Target, ribosome maturation factor RimM from Alphaproteobacteria: MYSKDFILVGSIVGLHGLRGYLKVKSFLENPKDIFKFDEYFINKLSFSSILLKFNKKSVFICELVGINSIEEAKKFVNNDIFIYKSSLPKIDKDETYLNDLISFNVELESGLYLGELVKFYDFGAGPIIGVKQGHKEKMLPFSDNFIINIDQDLRVITLSSNIKTLIN

Starting design, an 80-residue minibinder: EEEDEIEKEMRELGKLYRKGKREEVFKRAEKLIELVDPEGREKIREQIEIIRKNKENLQDKIQELLVLLLQYFFEAEEKQ

Predicted complex (target, then binder):
């Protein structure tokens, strides 16, 4: 069931335990985003959620709702996990964009270097970025009011000097 | 681990904001500032008063409030 209306987001790579839990590998840049959707397609069936039970370094141990035994779970091993392409906006569109900006250098328009973009947040009032220089990490708003330029080739983000009021 | 608790509180503030429950955002933020040192508490209270006095650019002002809360909680963690 792979088509251009669907996006591959992960794979079921094994079984875990006696209750029919599954080992899930996420292909998303932020691996935990795989749990943010409300419809998944696996082995020609639709599921409303994938329930995280345990984190492991490279895989998640998960439950598919309605799958409660090893025998049921075996049917899904080695199957890919798809979502509708339209479900991508449920991963905040700005968050997907911001993931591409990880490791960019951040500077003020004056030329002052602030650090490297290492993470981001959005709690509902717009993006916030974490910018790290040495041992220090600063939180900065990442909104149109402060963004002067984003240079993809140079991997540089230039912010307005007005942001200084938030810098220690 | 415990950074998850701070992020959980920040998400709750964002939810209250998106529901239009601005005074509940302030009440919850004021409870959180008890975890922040006196300098941080002063700055956060100032931002809340700015928001109360002027409803223009509310999203930007709430974003700045969330930045301040997040920044001072991380600084409090570093002093441990």
């Amino acid at each position: 069931m792979y088509s251009k209306d669907f996006i591959l987001v992960g794979s079921i790579v094994g079984l875990h335990g006696l209750r029919g839990y599954l080992k899930v590998k996420s292909f998303l840049e932020n691996p935990k985003d795989i749990f943010k959707f409300d419809e998944y397609f696996i082995n020609k069936l639709s599921f409303s959620s994938i329930l995280l039970k345990f984190n492991k370094k490279s895989v998640f141990i998960c439950e598919l709702v309605g799958i409660n035994s090893i025998e049921e779970a075996k049917k899904f091993v080695n199957n890919d996990i798809f979502i509708y392409k339209s479900s991508l906006p449920k991963i905040d569109k700005d968050e997907t964009y911001l993931n591409d900006l990880i490791s960019f250098n951040v500077e003020l328009e004056s030329g002052l270097y602030l650090g490297e973009l290492v993470k981001f947040y959005d709690f509902g009032a717009g993006p916030i970025i974490g910018v790290k220089q040495g041992h220090k990490e600063k939180m900065l708003p990442f909104s149109d009011n402060f963004i002067i330029n984003i240079d993809q080739d140079l991997r540089v983000i230039t912010l307005s000097s007005n942001i200084k009021t938030l810098i220690n | 681990e415990e950074e998850d608790e701070i992020e959980k509180e920040m998400r709750e503030l964002g939810k209250l904001y998106r529901k239009g429950k601005r005074e509940e955002v302030f009440k919850r933020a004021e409870k959180l500032i008890e975890l922040v040192d006196p300098e941080g508490r002063e700055k956060i209270r100032e931002q809340i008063e700015i928001i109360r006095k002027n409803k223009e650019n509310l999203q930007d002002k709430i974003q700045e409030l969330l930045v301040l809360l997040l920044q001072y909680f991380f600084e409090a963690e570093e002093k441990q």

Every structure and effect described here is computed, and none is measured.

## E64L and E75R

In the model, E64L with E75R appears to impair binding relative to the starting design, the first incumbent. On the binder's helix 4, Glu64 lies against target Leu166 and Glu75 grazes target Asn168. The variant removes both acids and adds a positive charge, but it cannot be placed reliably, so contacts do not explain the loss.

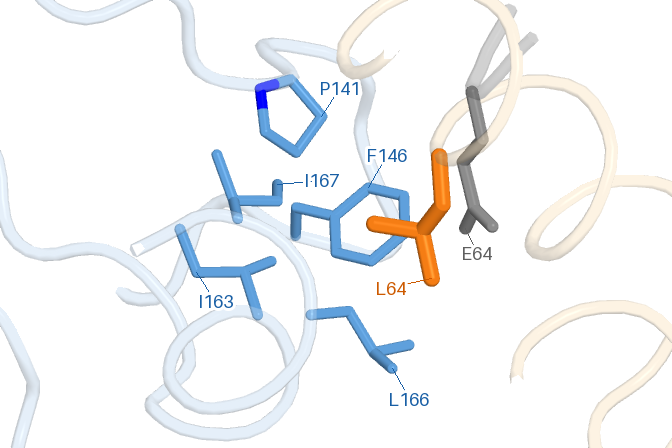
E64L beside target Phe146, Leu166 and Ile167, with the old side chain gray, the new one orange and target residues blue. These views use one predicted model apiece and draw its polar contacts as dashes; the text goes by what most predictions agree on, which may be fewer bonds.

## Y17L and E75L

Under Y17L and E75L, the predicted interaction is essentially unaffected, and the incumbent stays. Tyr17, on helix 1, rests on target Gly124 and Ala125. Neither new leucine keeps a steady contact, while binder Leu66 settles against target Phe123. The ring at 17 and the acid at 75 seem dispensable.

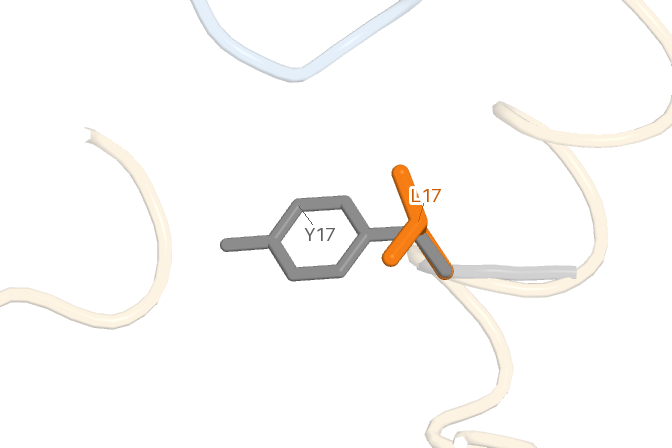
Y17L, with the old binder laid onto the new pose and no target residue close enough to draw.

## I62L and Q71L

Checked in silico, I62L with Q71L looks like a large downgrade. Both sit on helix 4, Ile62 against target Ala125 and Gln71 against target Met139. The mutations change the branching at 62 and remove a hydrogen-bonding amide at 71. With no dependable pose for the variant, either could be responsible.

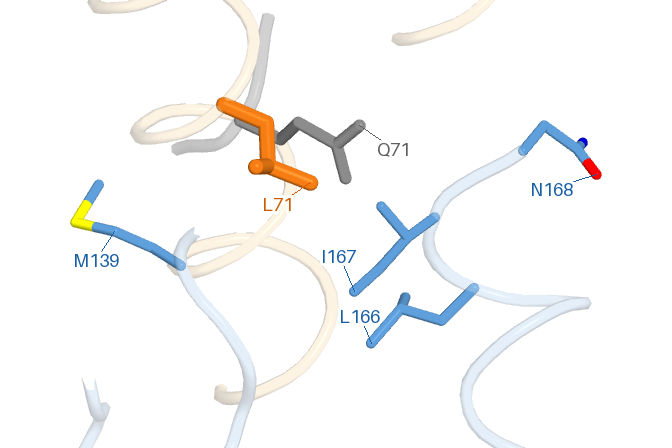
Q71L near target Met139, Leu166, Ile167 and Asn168.

## L66V

Next to the incumbent, the L66V variant is predicted to bind far worse. Leu66, on helix 4, only brushes target Phe123, Ala125 and Ile128, yet the model finds no convincing complex without it. Valine is shorter and less suited to a helix, so it may leave a gap or unsettle the binding helix.

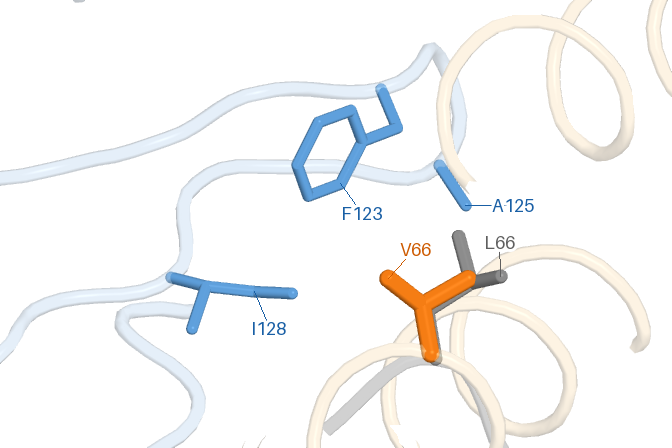
L66V, laid onto the earlier design's pose, with target Phe123, Ala125 and Ile128.

## G14V and Q63H

G14V with Q63H appears to improve predicted binding, and the variant becomes the incumbent. On helix 1, Gly14 hardly reaches target Phe123, whereas valine supplies a nonpolar surface against both Phe123 and Gly124.

On helix 4, Gln63 touches target Ala125, Gly126 and Pro141 and hydrogen-bonds to the Pro127 backbone. Histidine keeps these contacts, leans on Pro127 and Ile128, and also bonds to the Gly126 backbone. A flat, polar ring plausibly suits this loop's exposed backbone, though the two mutations cannot be credited separately.

Elsewhere, binder Arg18 bonds to the target's Gly124 backbone, while binder Tyr17 and Ile62 draw back from target Ala125.

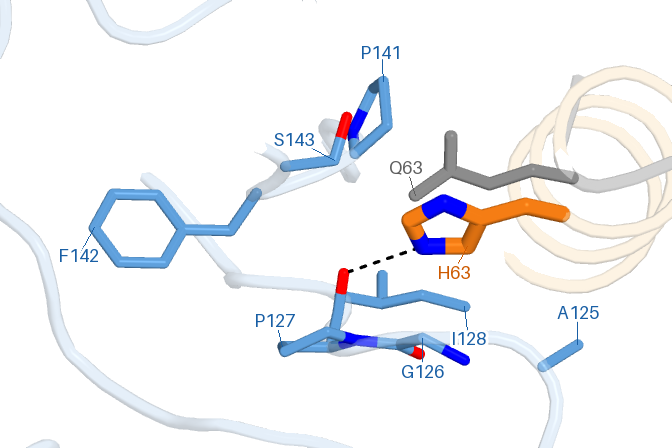
Q63H with target Ala125, Gly126, Pro127, Ile128 and Pro141.

## V67A

Under V67A, the modelled interaction is favoured, and this variant takes over as incumbent. Val67, on helix 4, faces target Ile128, Met139, Leu140 and Pro141. Alanine keeps only Ile128 and Pro141, while binder Glu64 gains target Phe146 and binder Leu70 leaves target Ile128. As the sole mutation, V67A earns the credit. A small, helix-friendly residue may let the helix seat more comfortably on the target's strands.

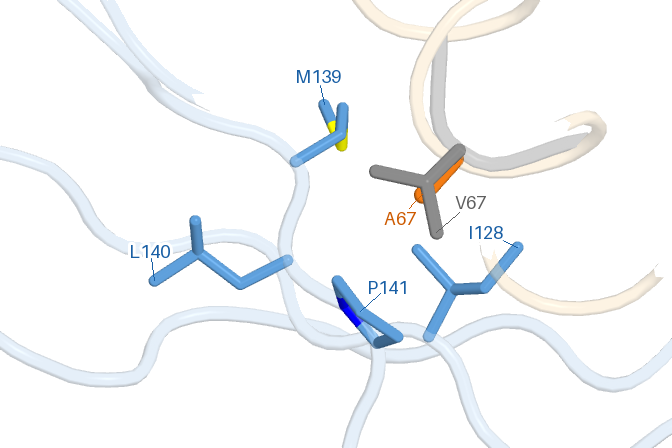
V67A facing target Ile128, Met139, Leu140 and Pro141.

## H63F and E64Y

Computationally, H63F with E64Y looks like a major downgrade. Phe63 covers much the same target surface as histidine but cannot hydrogen-bond to the Gly126 and Pro127 backbone. Tyr64 keeps target Pro141 and Leu166, exchanging Phe146 for Ile167. The pose shifts, and binder Leu66 and Leu68 lose target Phe123 and Leu166, respectively. Two large neighbouring rings may be more than this site can accommodate.

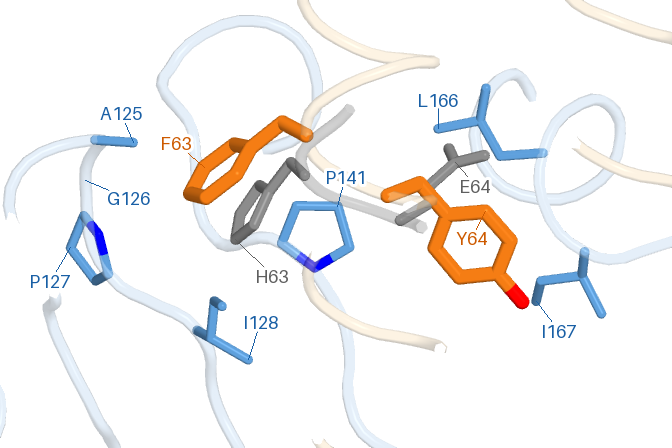
H63F and E64Y, with the old binder laid onto the new pose, near target Gly126, Pro127, Pro141 and Leu166.

## R11Y and N54G

Against the incumbent, the R11Y and N54G variant is expected to bind better, and replaces it. Position 11, on helix 1, touches target Phe123 as either arginine or tyrosine. Position 54 lies in a loop and has no lasting target contact either way. Binder His63 gains a hydrogen bond to the target's Ala125 backbone. An aromatic partner may suit Phe123, or glycine may relax the binder's loop; the contacts do not say which.

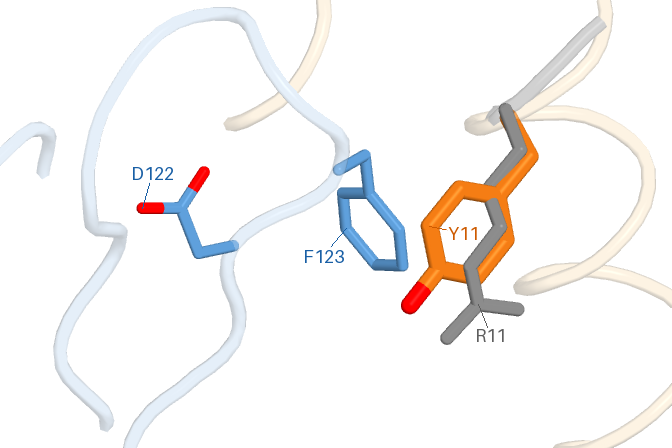
R11Y beside target Asp122 and Phe123.

## E7V and A67F

E7V with A67F appears to impair predicted binding severely. Val7, on helix 1, meets target Tyr121 and Phe123 just as glutamate does. Where Ala67 touches target Ile128 and Leu140, phenylalanine spreads over Ile128, Met139, Pro141 and Leu166.

Meanwhile binder His63 loses its bond to target Ala125, and binder Glu64 and Leu68 lose target Phe146 and Leu166, respectively. The ring probably props the helix away, consistent with the benefit of V67A, though E7V may contribute.

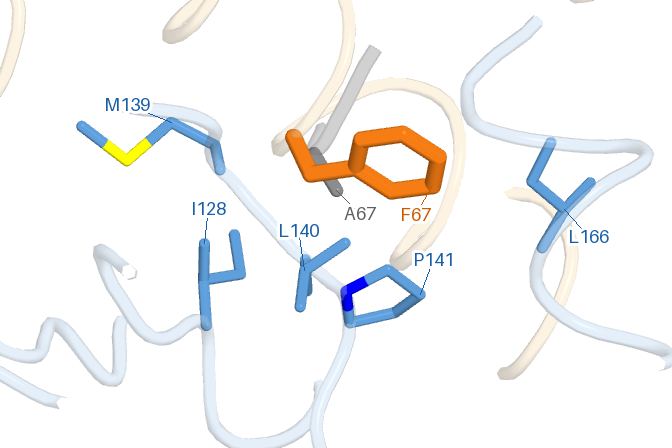
A67F among target Ile128, Met139, Leu140, Pro141 and Leu166.

## G40H and I62M

Under G40H and I62M, the computed interaction is disfavoured. Position 40, on helix 3, has no steady target contact before or after, and methionine gives up Ile62's faint contact with target Ala125. Binder His63 loses its bond to target Ala125, and binder Leu66 leaves target Phe123. The effect may be indirect, through the binder's own packing.

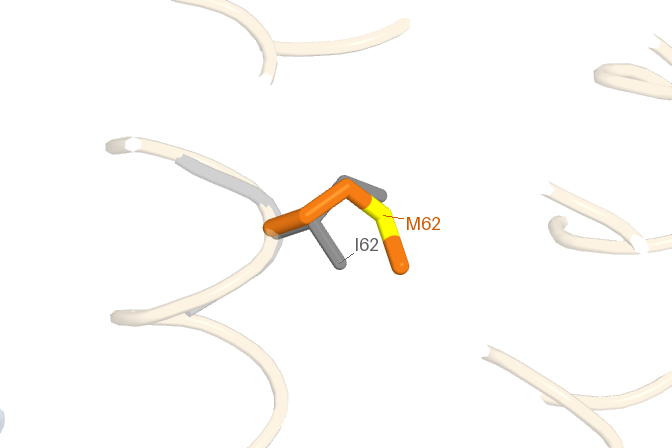
I62M, with the old binder laid onto the new pose and no target residue within drawing range.

## R18I and E64T

Checked in silico, R18I with E64T looks like a steep downgrade. Isoleucine cannot replace Arg18's hydrogen bond to the target's Gly124 backbone and only skims target Leu8. Thr64 keeps target Leu166 but loses Phe146. Binder His63 and Gln71 also lose bonds to the backbone of target Ala125 and Glu137, respectively. Both new side chains are short and branched, and may lack the reach these sites need.

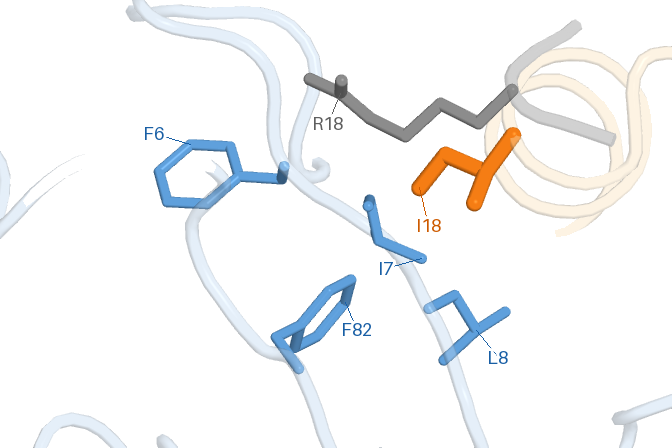
R18I, with the old binder laid onto the new pose, near target Phe6, Ile7, Leu8 and Phe82.

## Y11R and H63I

Next to the incumbent, the Y11R and H63I variant is predicted to bind about equally well, and is not kept. The restored Arg11 still touches target Phe123. Ile63 covers target Ala125, Gly126, Ile128 and Pro141 without any of histidine's backbone hydrogen bonds.

Binder Gln59 now bonds to the target's Ala125 backbone and binder Asp60 to target Ser143, which may compensate. Neither Tyr11 nor His63 seems indispensable, so lost hydrogen bonds alone are unlikely to explain the result for H63F with E64Y.

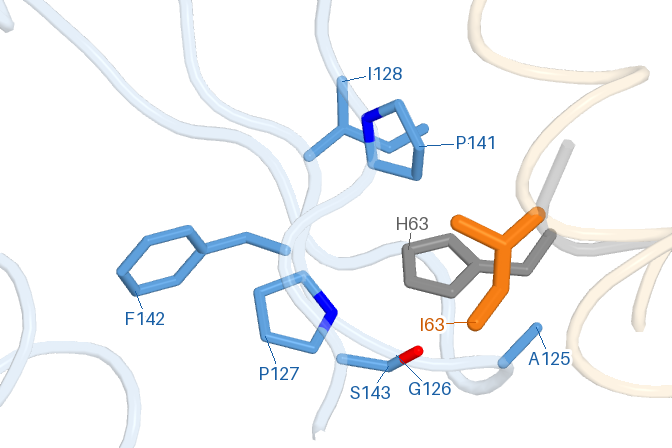
H63I with target Ala125, Gly126, Pro127, Ile128 and Pro141.

## R18Q and E64N

R18Q with E64N appears to weaken binding in the model. Gln18 loses arginine's bond to target Gly124, and Asn64 keeps target Leu166 but not Phe146. Binder His63 gives up target Ile128 and its bond to Ala125, and binder Leu70 leaves target Phe123. Polarity alone seems insufficient here. Length or charge may matter, though positions 18 and 64 again change together.

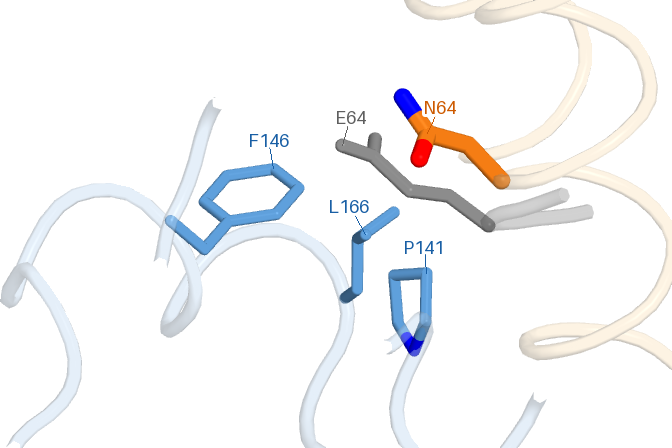
E64N, with the old binder laid onto the new pose, near target Pro141, Phe146 and Leu166.

## M10L

Under M10L, the predicted interaction is about unchanged, so the incumbent stands. Leucine rests against target Phe123 from helix 1 as methionine does, suggesting that either nonpolar side chain serves. A new hydrogen bond from binder Tyr11 to the target's Asp122 backbone brings no evident benefit.

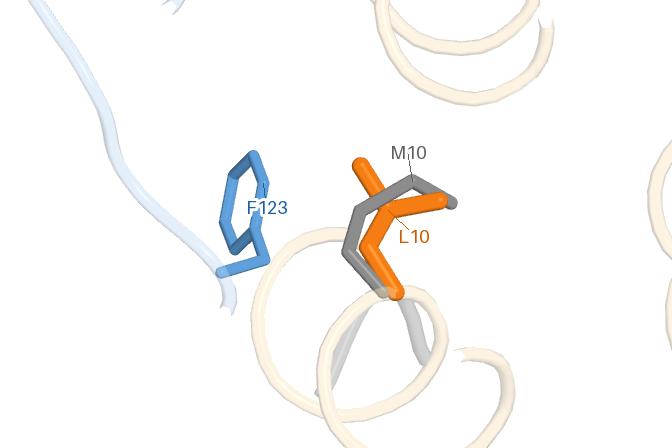
M10L beside target Phe123, with the old binder laid onto the new pose.

## A67G and L70E

By computation, A67G with L70E looks like a large downgrade. Glycine removes the methyl group facing target Ile128 and Leu140 and tends to destabilise helices. Glutamate puts a charge where Leu70 meets target Tyr121, Phe123 and Met139, a largely nonpolar patch. Either could be costly, and the variant yields no trustworthy pose to distinguish them.

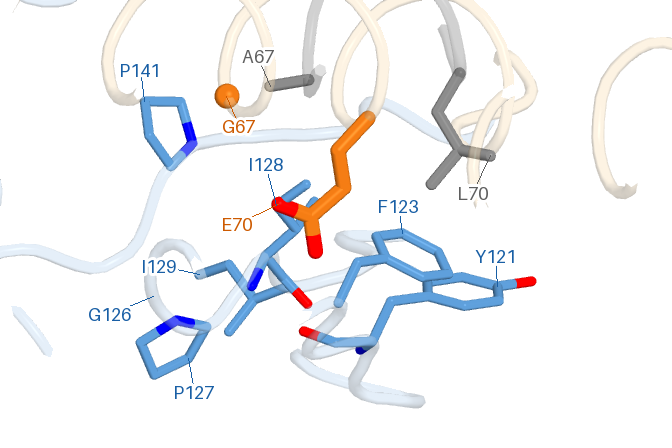
L70E and A67G, laid onto the earlier design's pose, with target Tyr121, Phe123, Ile128 and Pro141.

## What the predictions favour

The best design carries R11Y, G14V, N54G, Q63H and V67A. Its modelled interface is confident, and it is predicted to bind far better than the start.

Final sequence: EEEDEIEKEMYELVKLYRKGKREEVFKRAEKLIELVDPEGREKIREQIEIIRKGKENLQDKIHELLALLLQYFFEAEEKQ

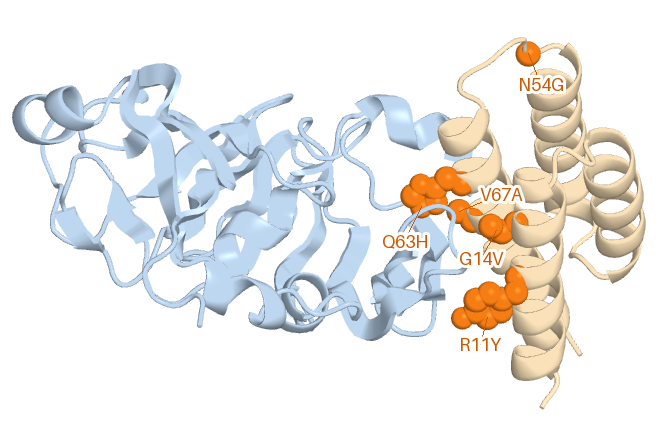
The final complex, target pale blue and binder pale orange, with side chains that differ from the start as orange spheres.

The predictions favour a nonpolar cover for target Tyr121, Phe123 and Met139, supplied by binder Met10 (or leucine), Tyr11 and Val14 on helix 1 and by Leu66, Leu70 and Phe74 on helix 4. Binder position 67, facing target Ile128, does best as alanine.

Around this core, the favoured design hydrogen-bonds to exposed target backbone: binder Arg18 to Gly124, His63 to Ala125 through Pro127, and Gln71 to Glu137 and Met139. Isoleucine at 63 is tolerated alongside Arg11. Binder Glu64, against target Phe146 and Leu166, is worth keeping, since every variant replacing it fares worse, although always with a second mutation.

The clearest change to avoid is valine at 66. On evidence from paired mutations, the predictions also discourage phenylalanine or glycine at 67, a charge at 70, large rings at both 63 and 64, and replacing Arg18, Ile62 or Gln71.